# Antibody edits against the Xre/MbcA/ParS toxin-binding domain protein of Alcanivorax sp. 1008

The target is an antitoxin Xre/MbcA/ParS toxin-binding domain-containing protein from Alcanivorax sp. 1008.

Target sequence: MYPETSLNEGLMAGANKPQPTKRIATALAADVLGSPENAKAWLNTPNAALGSKKPADLLSTQAGTNQVCSVLYAIQYGGAV

Starting antibody, heavy-chain and light-chain, each numbered straight along its own sequence: VH: EVQLVESGGGLVQPGRSLTLSCGASGFTFSDYYMHWVRQAPGKGLEWVSGIRRYEAITGYADSVKGRFIISRDNAKNSLYLHMRSLTAEDTALYYCAKLYIRSLLSRDPSDYWGQGTLVTVSS VL: QSVLTQPPSVSAAPGQKVAISCSGSTSNIGGGIVSWYQQFPGTAPKLLLYDANKRPSGIPDRFSGSKSGTSATLGITGLQTGDEAVYFCSTQVPPDEFVLFGGGTKLTVL

This is the structural model for those sequences.
């Protein structure tokens, strides 16, 4: 498993990497969850890790998009904590 | 049998553009991340670019950022590298590769490499 | 400037052993997955070890690996003349579409 600190710092460090777009977040969901169909379902389901908001509703802001991507990376690399 | 076949290399002048192609067979191309890796004559391996299963998620080496674009067409089992603003430092044998990537979705420890296509950038 | 540093060459006699080092940082080897590749002259590289120390099918157990801190090591025992090749370390760091290679180490078996 990837170290939790290294994952967060390497993936979401703001100043040294381009921030994800909505298009990137949507593609990341499809990749992490296995299919575009699974991504669509996940994006439209309220998520406790996101304050019970739909991930899709958070994609309207950069901060929300960053949160959605952080959740997806947690699922990909360390979902069982 | 797995095959990755690169094409589109050749001799080009500095500043020109070139598109490399890679045809894949013998495995489910759309399940895998794909990469371009180059090797200058007598030198080591340099990772150039990678792409996840869905085209929007790409990565580039700093040496090619802004000049090269990786893309894929999963329906055609094809990987592409569009190269612009070529310089002599881009002269290399370009490999199409499926590299081992550890992830929760895949535990396949295989790698696949093509034979490479030579790009020579010279006046 | 390779982020992953390997000695340019190593050598030893048949039957002996060698270790090939790969030095990086907390942001690559320390936080990433290490692989090793073998390349014979005129051929494409081939995966030799994955996840630092695991062997794909067909790789004999005289090839071994380890990772500690910001470094990784490839060990080869019982050297054979057929082991003469260039060996590359590689690291995958999240996000997974990114890969780094070391500069390569030429092994000569005398």
């Amino acid at each position: 498993m990837y170290p939790e600190t290294s994952l967060n710092e390497g993936l979401m460090a703001g100043a040294n990497k381009p921030q994800p777009t909505k298009r990137i977040a949507t593609a990341l969901a499809a990749d992490v969850l296995g299919s575009p169909e699974n991504a669509k379902a996940w994006l439209n389901t309220p998520n406790a890790a996101l304050g019970s908001k739909k991930p899709a509703d958070l994609l309207s802001t950069q901060a929300g998009t960053n949160q959605v991507c952080s959740v997806l990376y947690a699922i990909q690399y360390g979902g069982a904590v | 049998e797995v095959q990755l076949v690169e094409s589109g290399g050749g001799l080009v002048q500095p500043g020109r553009s070139l598109t490399l192609s890679c045809g894949a067979s013998g495995f489910t191309f759309s399940d895998y991340y794909m990469h371009w890796v180059r090797q200058a004559p007598g030198k080591g391996l340099e990772w150039v670019s990678g792409i996840r299963r869905y085209e929007a998620i790409t990565g580039y080496a700093d040496s090619v950022k802004g000049r090269f674009i990786i893309s894929r067409d999963n329906a055609k089992n094809s990987l592409y590298l569009h190269m612009r603003s070529l310089t002599a430092e881009d002269t290399a044998l370009y490999y199409c590769a499926k590299l081992y990537i550890r992830s929760l979705l895949s535990r396949d420890p295989s790698d696949y490499w093509g034979q490479g296509t030579l790009v020579t950038v010279s006046s | 400037q390779s982020v992953l540093t390997q000695p340019p060459s190593v050598s030893a006699a048949p039957g002996q052993k060698v270790a090939i080092s790969c030095s990086g940082s907390t942001s690559n080897i320390g936080g990433g997955i290490v692989s090793w590749y073998q390349q014979f002259p005129g051929t494409a590289p081939k995966l030799l070890l994955y996840d630092a120390n695991k062997r794909p099918s067909g790789i004999p157990d005289r090839f071994s690996g380890s990772k500690s801190g910001t470094s990784a090591t490839l060990g080869i025992t019982g050297l054979q003349t057929g082991d003469e090749a260039v060996y590359f370390c590689s690291t995958q760091v999240p996000p997974d579409e990114f890969v780094l290679f070391g500069g390569g180490t030429k092994l000569t078996v005398l």

Every structure and every effect on binding described here was computed; nothing was measured at the bench.

## 1. Heavy-chain R53H + Y54Q + L105K, light-chain P94M

In the starting antibody, the first reference, heavy-chain R53 formed a salt bridge with target D31 and an H-bond to its backbone. Heavy-chain Y54 packed on A30, D31 and P36, heavy-chain L105 on V32, and light-chain P94 on Y2 and Y77.

The four edits together were predicted to leave the antibody a weaker binder, so the reference stood. The model gave no pose reliable enough to show new contacts. One likely factor is R53H, since histidine is a weaker, often uncharged partner for D31.

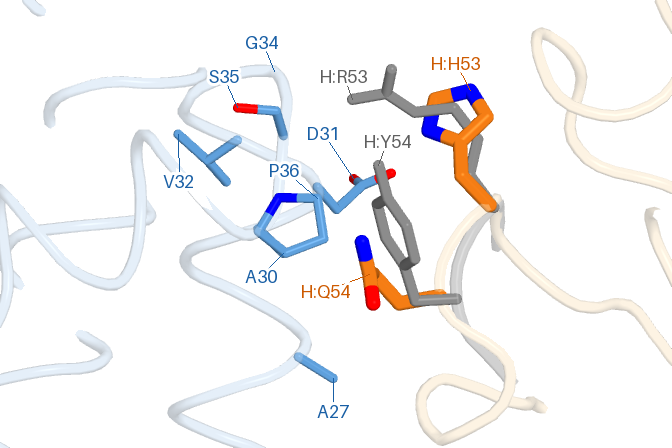
Heavy-chain Y54Q and R53H near target A30, D31 and P36, with the old side chains gray, the new ones orange and the target blue; the variant is laid onto the earlier pose. Here and below, any dashes link polar atoms that lie close in one sampled model; the discussion ignores those that don't recur across predictions.

## 2. Heavy-chain R52K + A56T, light-chain I33V + P95L

Heavy-chain R52 held target D31 by a salt bridge and packing, and also H-bonded to Q76. Heavy-chain A56 packed on R23. Light-chain I33 had no steady contact, and light-chain P95 only brushed L11, Y73 and Y77.

Engineered into the reference, this set was predicted to loosen binding to the target, and it was dropped. Again no dependable pose came out. Lysine keeps the positive charge at position 52, but its single amine may not serve D31 and Q76 together as arginine can.

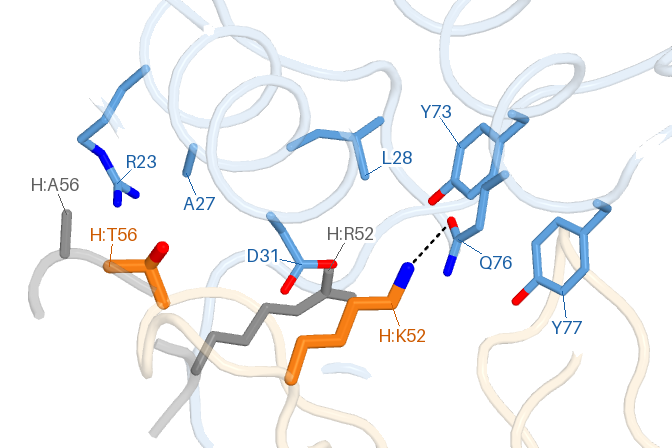
Heavy-chain R52K and A56T, drawn with target R23, D31 and Q76.

## 3. Heavy-chain R53S + R102S, light-chain G31S + D96S

Heavy-chain R53 was still bound to target D31 by charge and H-bond. Light-chain D96 H-bonded to Q76 and Y77 and packed on Y77. Light-chain G31 lightly touched Y2, and heavy-chain R102 had no steady contact.

Applied to the reference, the four edits were predicted to disfavor binding, and none was kept. With no trustworthy pose, the new contacts are unknown. Serine at 53 is short and uncharged, so the loss of the salt bridge to D31 is a reasonable suspect.

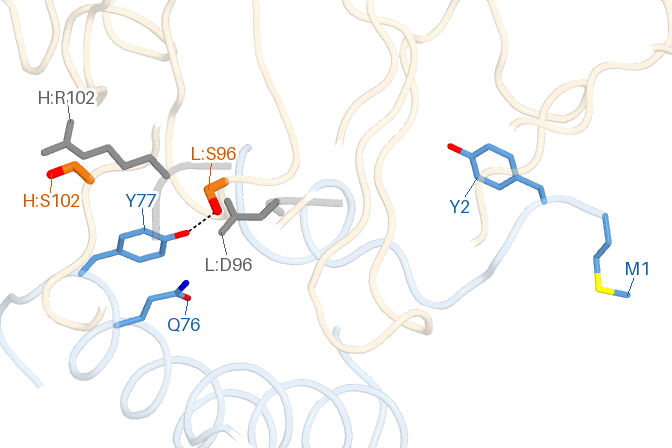
Light-chain D96S and heavy-chain R102S, drawn with target Y2, Q76 and Y77.

## 4. Heavy-chain A56L + I57Y + R102D

Heavy-chain A56 sat on target R23, while its neighbor I57 packed on A27 and L28. Heavy-chain R102 made no steady contact.

Binding after this triple edit was predicted to be far weaker, and the reference stayed as it was. The model could not place the variant confidently. I57Y put a larger, more polar side chain where a compact aliphatic one had met A27 and L28, which may have hurt, but the three edits can't be separated here.

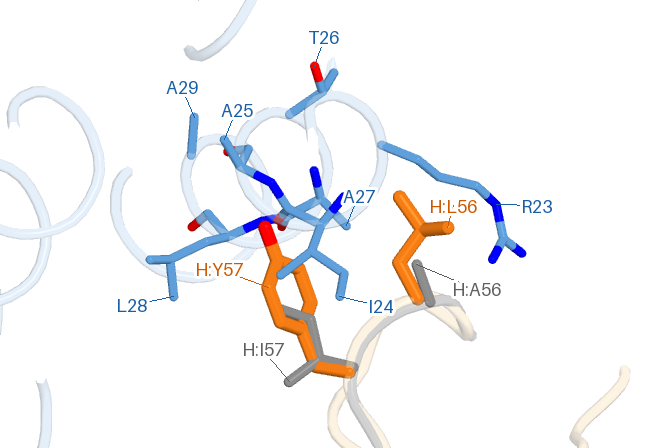
Heavy-chain I57Y and A56L near target R23, A27 and L28, with the variant laid onto the earlier pose.

## 5. Light-chain N28D + G31K + P94F + F98R

These edits were all in the light chain. P94 packed on target Y2 and Y77, and G31 grazed Y2. N28 and F98 had no steady contact.

By prediction, the quadruple mutant should bind the target more avidly than the reference, so all four edits were carried forward. The pose shifted: F94 packed on Y73 and Y77, K31 touched Y77 lightly, and D28 and R98 still contacted nothing. Heavy-chain R102 now H-bonded through its backbone to Q76 and through its side chain to the backbone of Y77. Heavy-chain L105 left V32, and light-chain D96 lost its H-bond to Q76. The aromatic, hydrophobic F94 probably suits the two tyrosines, though no single edit can claim the gain.

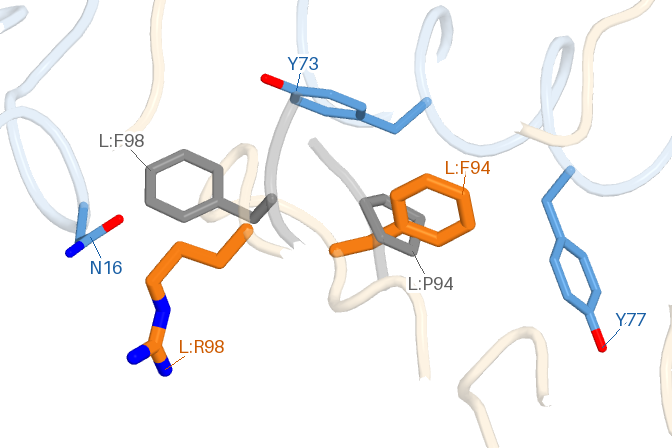
Light-chain P94F and F98R near target Y73 and Y77, with the old binder laid onto the new pose.

## 6. Heavy-chain S30K + L105P, light-chain D96N

In the new reference, heavy-chain L105 packed on target L33. Heavy-chain S30 and light-chain D96 had no steady contact.

The set was predicted to leave the antibody's hold on the target looser than the reference's, and it was discarded. K30 still reached nothing, P105 only skimmed G34, and N96 brushed N8 as the pose shifted. These contacts are too slight to explain the drop.

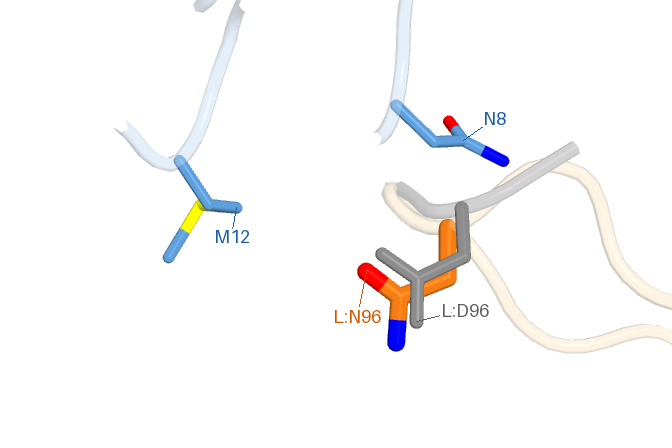
Light-chain D96N, drawn with target N8 and M12, with the old binder laid onto the new pose.

## 7. Heavy-chain R53F + L104F, light-chain R98I

Heavy-chain R53 kept its salt bridge with target D31 and its H-bond to the D31 backbone. Heavy-chain L104 lightly touched I75 and Q76, and light-chain R98 touched nothing steadily.

Together, these edits were predicted to leave the antibody a far weaker binder, and the reference was unchanged. No pose was firm enough to read. Phenylalanine has no charge to offer D31, so R53F is a likely contributor.

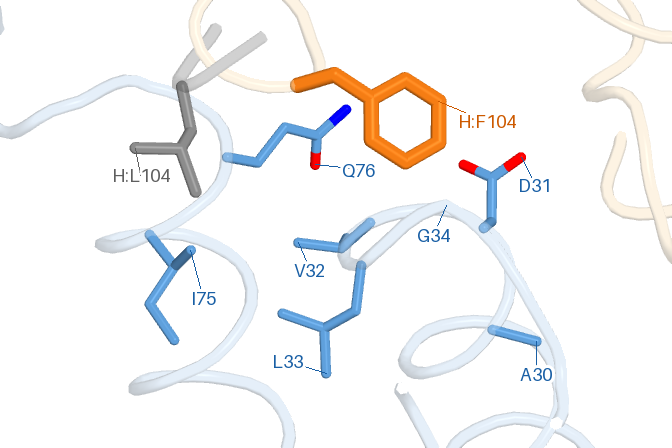
Heavy-chain L104F, drawn with target D31, I75 and Q76.

## 8. Heavy-chain S103G, light-chain I29F + P95L

Light-chain P95 packed on target Y73 and H-bonded to it through its backbone. Heavy-chain S103 just touched Q76, and light-chain I29 had no steady contact.

Engineered into the reference, the three edits were predicted to tighten binding to the target, and they became part of it. In a shifted pose, L95 packed on L11 and Y73, with its backbone H-bonded to K17. K31 now packed on Y77, and F94 gained a backbone H-bond to Y77. G103 still grazed Q76, and F29 touched nothing. The extra hydrophobic surface of L95 may have helped, but the edits came as a group.

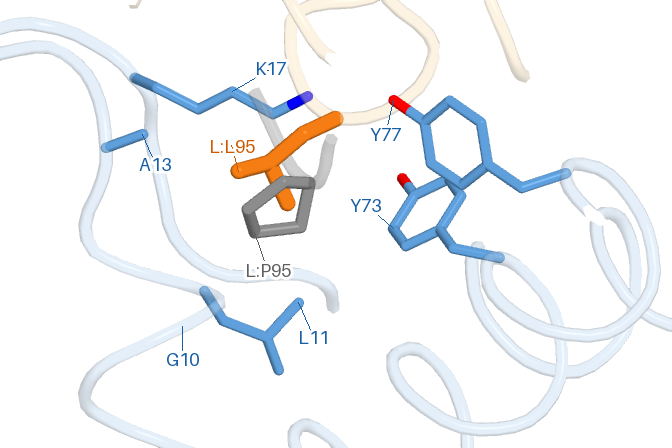
Light-chain P95L, drawn with target L11, K17 and Y73.

## 9. Heavy-chain Y33R, light-chain L95I

Heavy-chain Y33 H-bonded to target D31 and packed on it. Light-chain L95 packed on L11 and Y73, with a backbone H-bond to K17.

Applied to the reference, the pair was predicted to disfavor binding, so neither edit was kept. R33 formed a salt bridge with D31, while I95 kept K17 and Y73 but lost L11. The pose also moved. A new salt bridge alongside a poorer prediction means these contacts don't settle the cause.

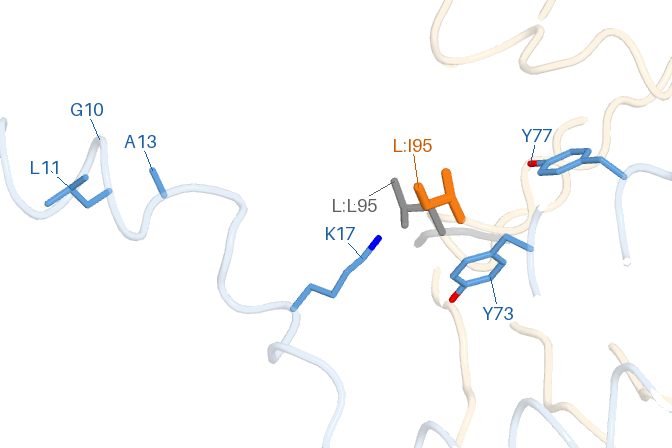
Light-chain L95I, drawn with target L11, K17 and Y73.

## 10. Heavy-chain E55G + A56L

Heavy-chain E55 had no steady contact, and its neighbor A56 only brushed target R23 and I24.

Binding after the double edit was predicted to be stronger, and both changes joined the reference. L56 packed on R23 and A27, while G55 stayed out of contact. Leucine's larger hydrophobic side chain probably covers A27 better than alanine's, though E55G may also have contributed.

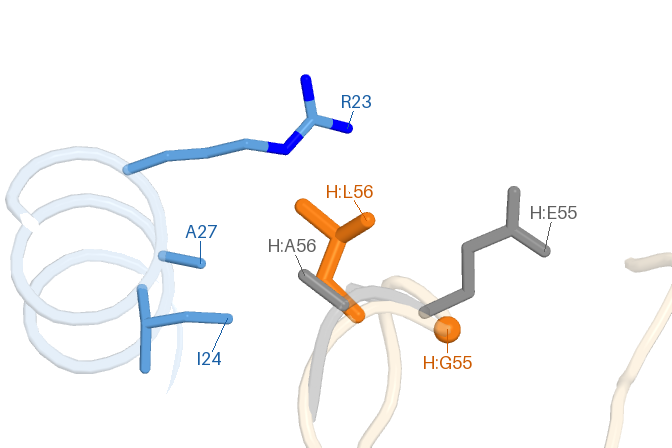
Heavy-chain A56L and E55G, drawn with target R23, I24 and A27.

## 11. Heavy-chain R52K + I57L + R107P, light-chain D96P

Heavy-chain R52 still joined target D31 and Q76, and heavy-chain I57 packed on A27 and L28. Light-chain D96 slightly touched K17, and heavy-chain R107 touched nothing steadily.

By prediction, this mutant should bind the target far less avidly than the reference, which therefore stayed in place. The model offered no confident placement. Lysine's simpler charged group may again be a poor stand-in for arginine at 52, but two of the other edits were to proline, which can disturb a loop by itself.

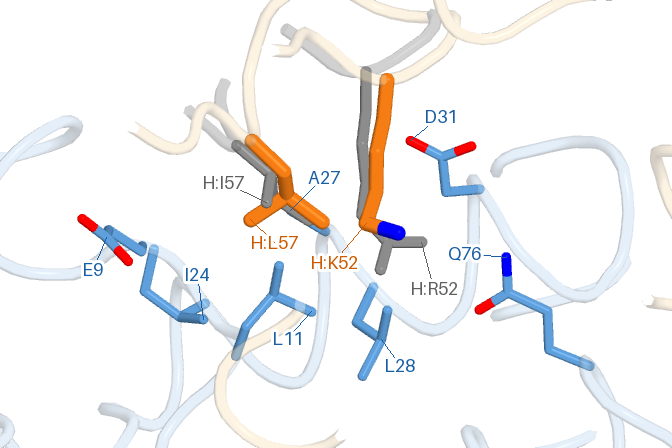
Heavy-chain I57L and R52K, drawn with target A27, L28, D31 and Q76.

## 12. Heavy-chain R52P + R53L + L105F, light-chain L95V

Heavy-chain R52 and R53 each had a salt bridge with target D31. Heavy-chain L105 grazed G34, and light-chain L95 held L11, Y73 and K17.

The four edits were predicted to leave the antibody's hold on the target much looser than the reference's, and they were abandoned. No usable pose resulted. Removing both positive charges facing D31 is the most obvious likely cause.

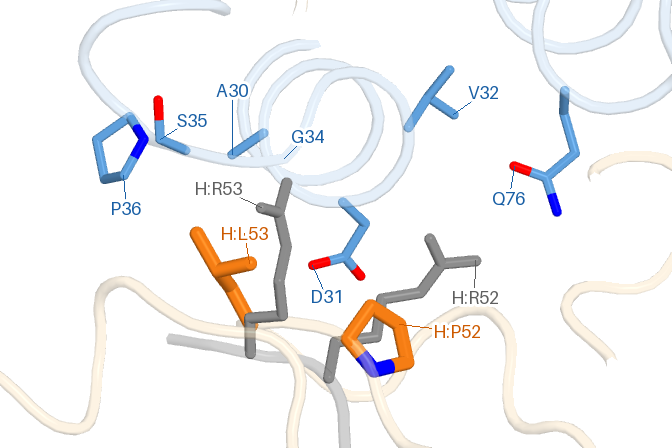
Heavy-chain R53L and R52P, drawn with target D31, G34 and Q76.

## 13. Heavy-chain G103W, light-chain K31M + F94W + D96S

Light-chain K31 packed on target Y77. Light-chain F94 packed on Y73, Q76 and Y77 and had a backbone H-bond to Y77. Heavy-chain G103 touched Q76 lightly, as light-chain D96 did K17.

This set was predicted to leave the antibody a weaker binder, and the reference stood. The pose shifted. W103 packed on V32 and Q76 and H-bonded to the V32 backbone, and W94 packed on Y73, A74 and Y77. M31 left Y77 for a faint touch on V81, which may have cost something, but the contacts gained elsewhere keep the explanation open.

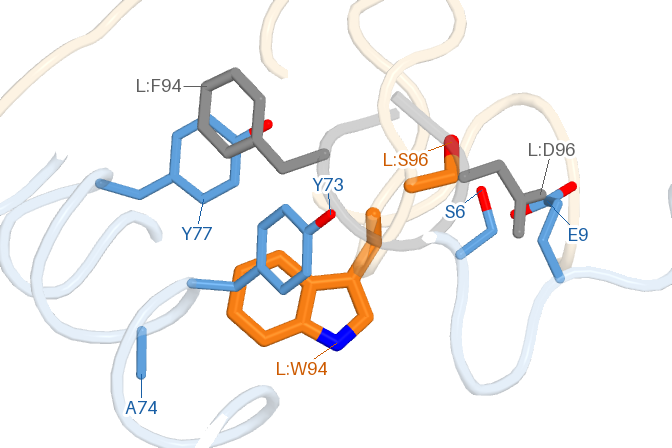
Light-chain F94W and D96S near target Y73, A74 and Y77, with the old binder laid onto the new pose.

## 14. Heavy-chain L104V, light-chain K31T + I33L + L95W

Heavy-chain L104 packed on target L33, and light-chain K31 and I33 both packed on Y77. Light-chain L95 packed on L11 and Y73 and H-bonded through its backbone to K17.

Engineered into the reference, the four edits were predicted to roughly preserve binding to the target; with no gain, they were not carried forward. T31 and L33 still packed on Y77, and T31 added a backbone H-bond there. V104 only grazed D31 and Q76, while W95 kept just the K17 H-bond. Gains and losses may simply have balanced.

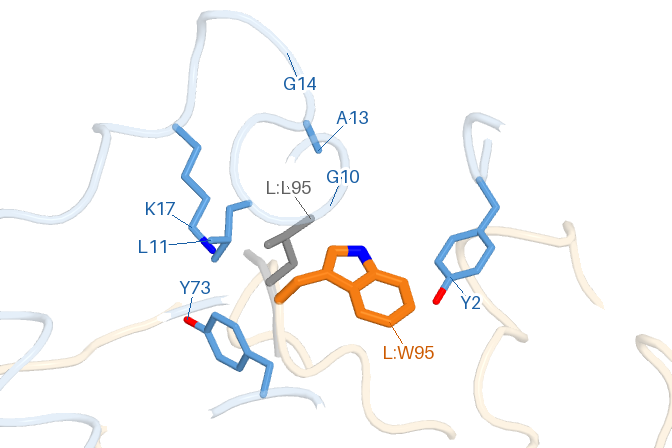
Light-chain L95W, drawn with target L11, K17 and Y73.

## 15. Heavy-chain Y33W + L105F

Heavy-chain Y33 H-bonded to target D31 and Q76 and packed on D31. Heavy-chain L105 barely met G34.

Applied to the reference, the pair was predicted to disfavor binding, and it was set aside. W33 kept an H-bond to D31 and packed on D31 and Q76, while F105 packed on V32, L33 and G34. Those contacts look richer, so they don't explain the result; the pose shift may matter.

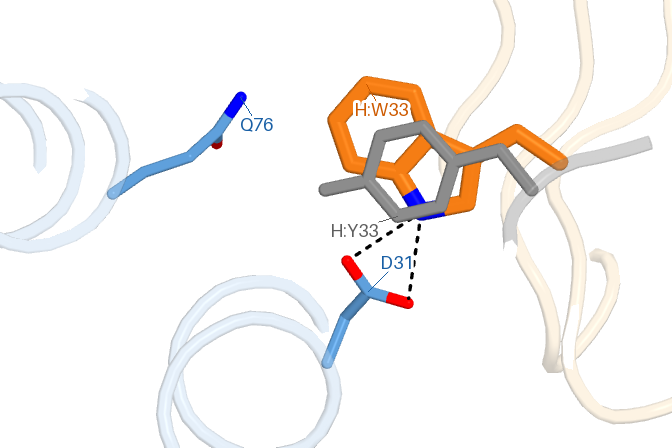
Heavy-chain Y33W, drawn with target D31 and Q76.

## 16. Heavy-chain R52N + Y54R, light-chain F94Y + L95V

Heavy-chain R52 held target D31 and Q76, and heavy-chain Y54 packed on A30 and D31. Light-chain F94 covered Y73, Q76 and Y77, next to L95 on L11 and Y73.

Binding after these edits was predicted to be far weaker, and the reference was retained. No reliable pose emerged. Asparagine is neutral, so losing the R52 salt bridge to D31 is a probable part of the damage.

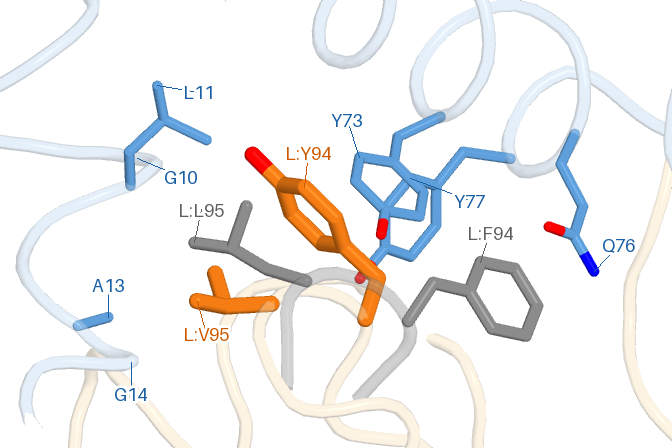
Light-chain F94Y and L95V near target L11, Y73 and Y77, with the variant laid onto the earlier pose.

## 17. Heavy-chain R52S + Y54M + R102T, light-chain S27N

Heavy-chain R52 and Y54 had the same partners as before. Heavy-chain R102 H-bonded through its backbone to target Q76 and through its side chain to the backbone of Y77. Light-chain S27 had no steady contact.

By prediction, this mutant should bind the target far less avidly than the reference, and nothing was kept. The pose was too uncertain to interpret. Serine and threonine are shorter than arginine and uncharged, so the anchors at 52 and 102 were probably both compromised.

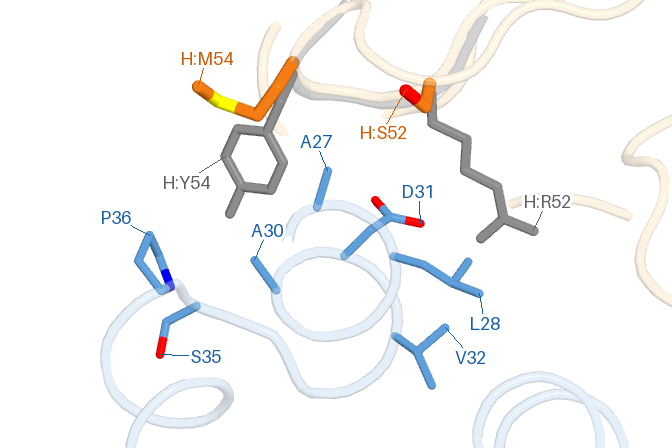
Heavy-chain Y54M and R52S near target A30, D31 and P36, with the variant laid onto the earlier pose.

## 18. Heavy-chain Y33L + L105E, light-chain F94L + D96N

Heavy-chain Y33 H-bonded to target D31 and Q76, and heavy-chain L105 grazed G34. Light-chain F94 packed on Y73, Q76 and Y77, and light-chain D96 lightly touched K17.

The four edits were predicted to leave the antibody's hold on the target tighter than the reference's, and all were carried forward. L33 and E105 made no steady contact. L94 kept Q76 and Y77, including the backbone H-bond to Y77, and N96 still brushed K17. Heavy-chain R53 lost its salt bridge to D31, but R52 gained packing on L28, R102 on Y77 and L104 on D31. That added packing may outweigh the losses, though which edit brought it about is unclear.

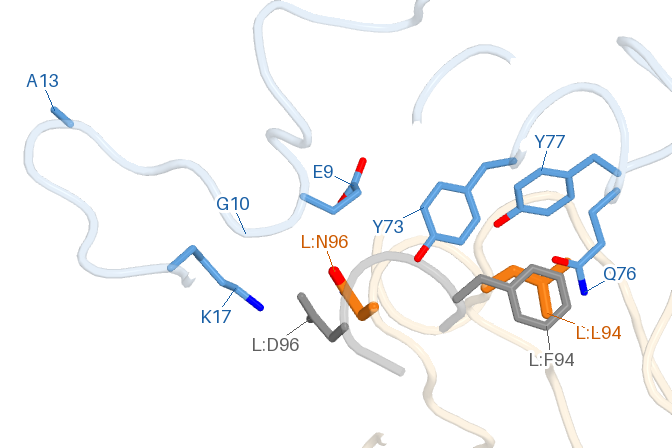
Light-chain F94L and D96N, drawn with target K17, Y73, Q76 and Y77.

## The final sequence

The reference after variant 18 is the overall best, predicted to bind far more strongly than the starting antibody.

Final antibody, heavy-chain and light-chain: VH: EVQLVESGGGLVQPGRSLTLSCGASGFTFSDYLMHWVRQAPGKGLEWVSGIRRYGLITGYADSVKGRFIISRDNAKNSLYLHMRSLTAEDTALYYCAKLYIRGLESRDPSDYWGQGTLVTVSS VL: QSVLTQPPSVSAAPGQKVAISCSGSTSDFGKGIVSWYQQFPGTAPKLLLYDANKRPSGIPDRFSGSKSGTSATLGITGLQTGDEAVYFCSTQVLLNERVLFGGGTKLTVL

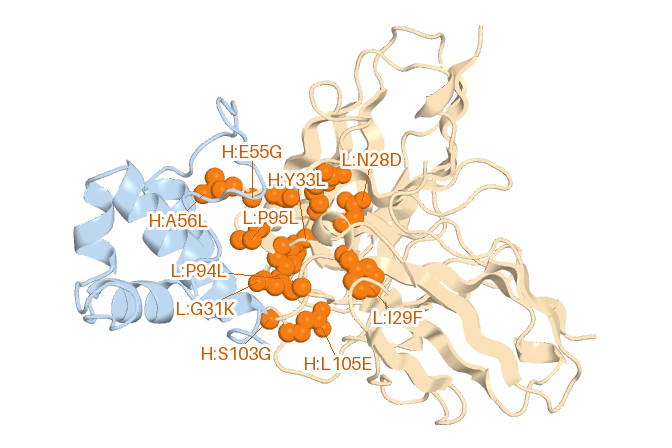
The whole final complex, with the target pale blue, the binder pale orange and the side chains that differ from the start shown as orange spheres.

## What this target wants from a binder

The predictions favor a positive charge facing target D31. Heavy-chain R52 is the clearest case: lysine, proline, asparagine and serine all appeared only in losing sets. R53 was likewise never replaced successfully, although the final pose uses it for packing on D31 and an H-bond to the G34 backbone. R102 is also best left as arginine, reaching Q76 and Y77.

Beside that charge, the helix around A27 and L28 favors aliphatic side chains: I57 as it stands, and L56, which won with E55G after losing alongside I57Y and R102D. Y54, packed on A30, D31 and P36, had no successful replacement.

On the light chain, Y73 and Y77 favor hydrophobic cover. Phenylalanine and then leucine at 94 came with gains, while methionine, tryptophan and tyrosine came with losses. Leucine at 95 is favored over isoleucine or valine, and tryptophan there was roughly neutral within its set. K31 packs on Y77, and threonine may do as well.

The predictions advise against neutral swaps at heavy-chain 52 and 53, and against judging by contact counts alone: R33 and W33 both kept hold of D31 in losing variants, while L33 touched nothing in the best one. Since every variant combined edits, all these preferences remain provisional.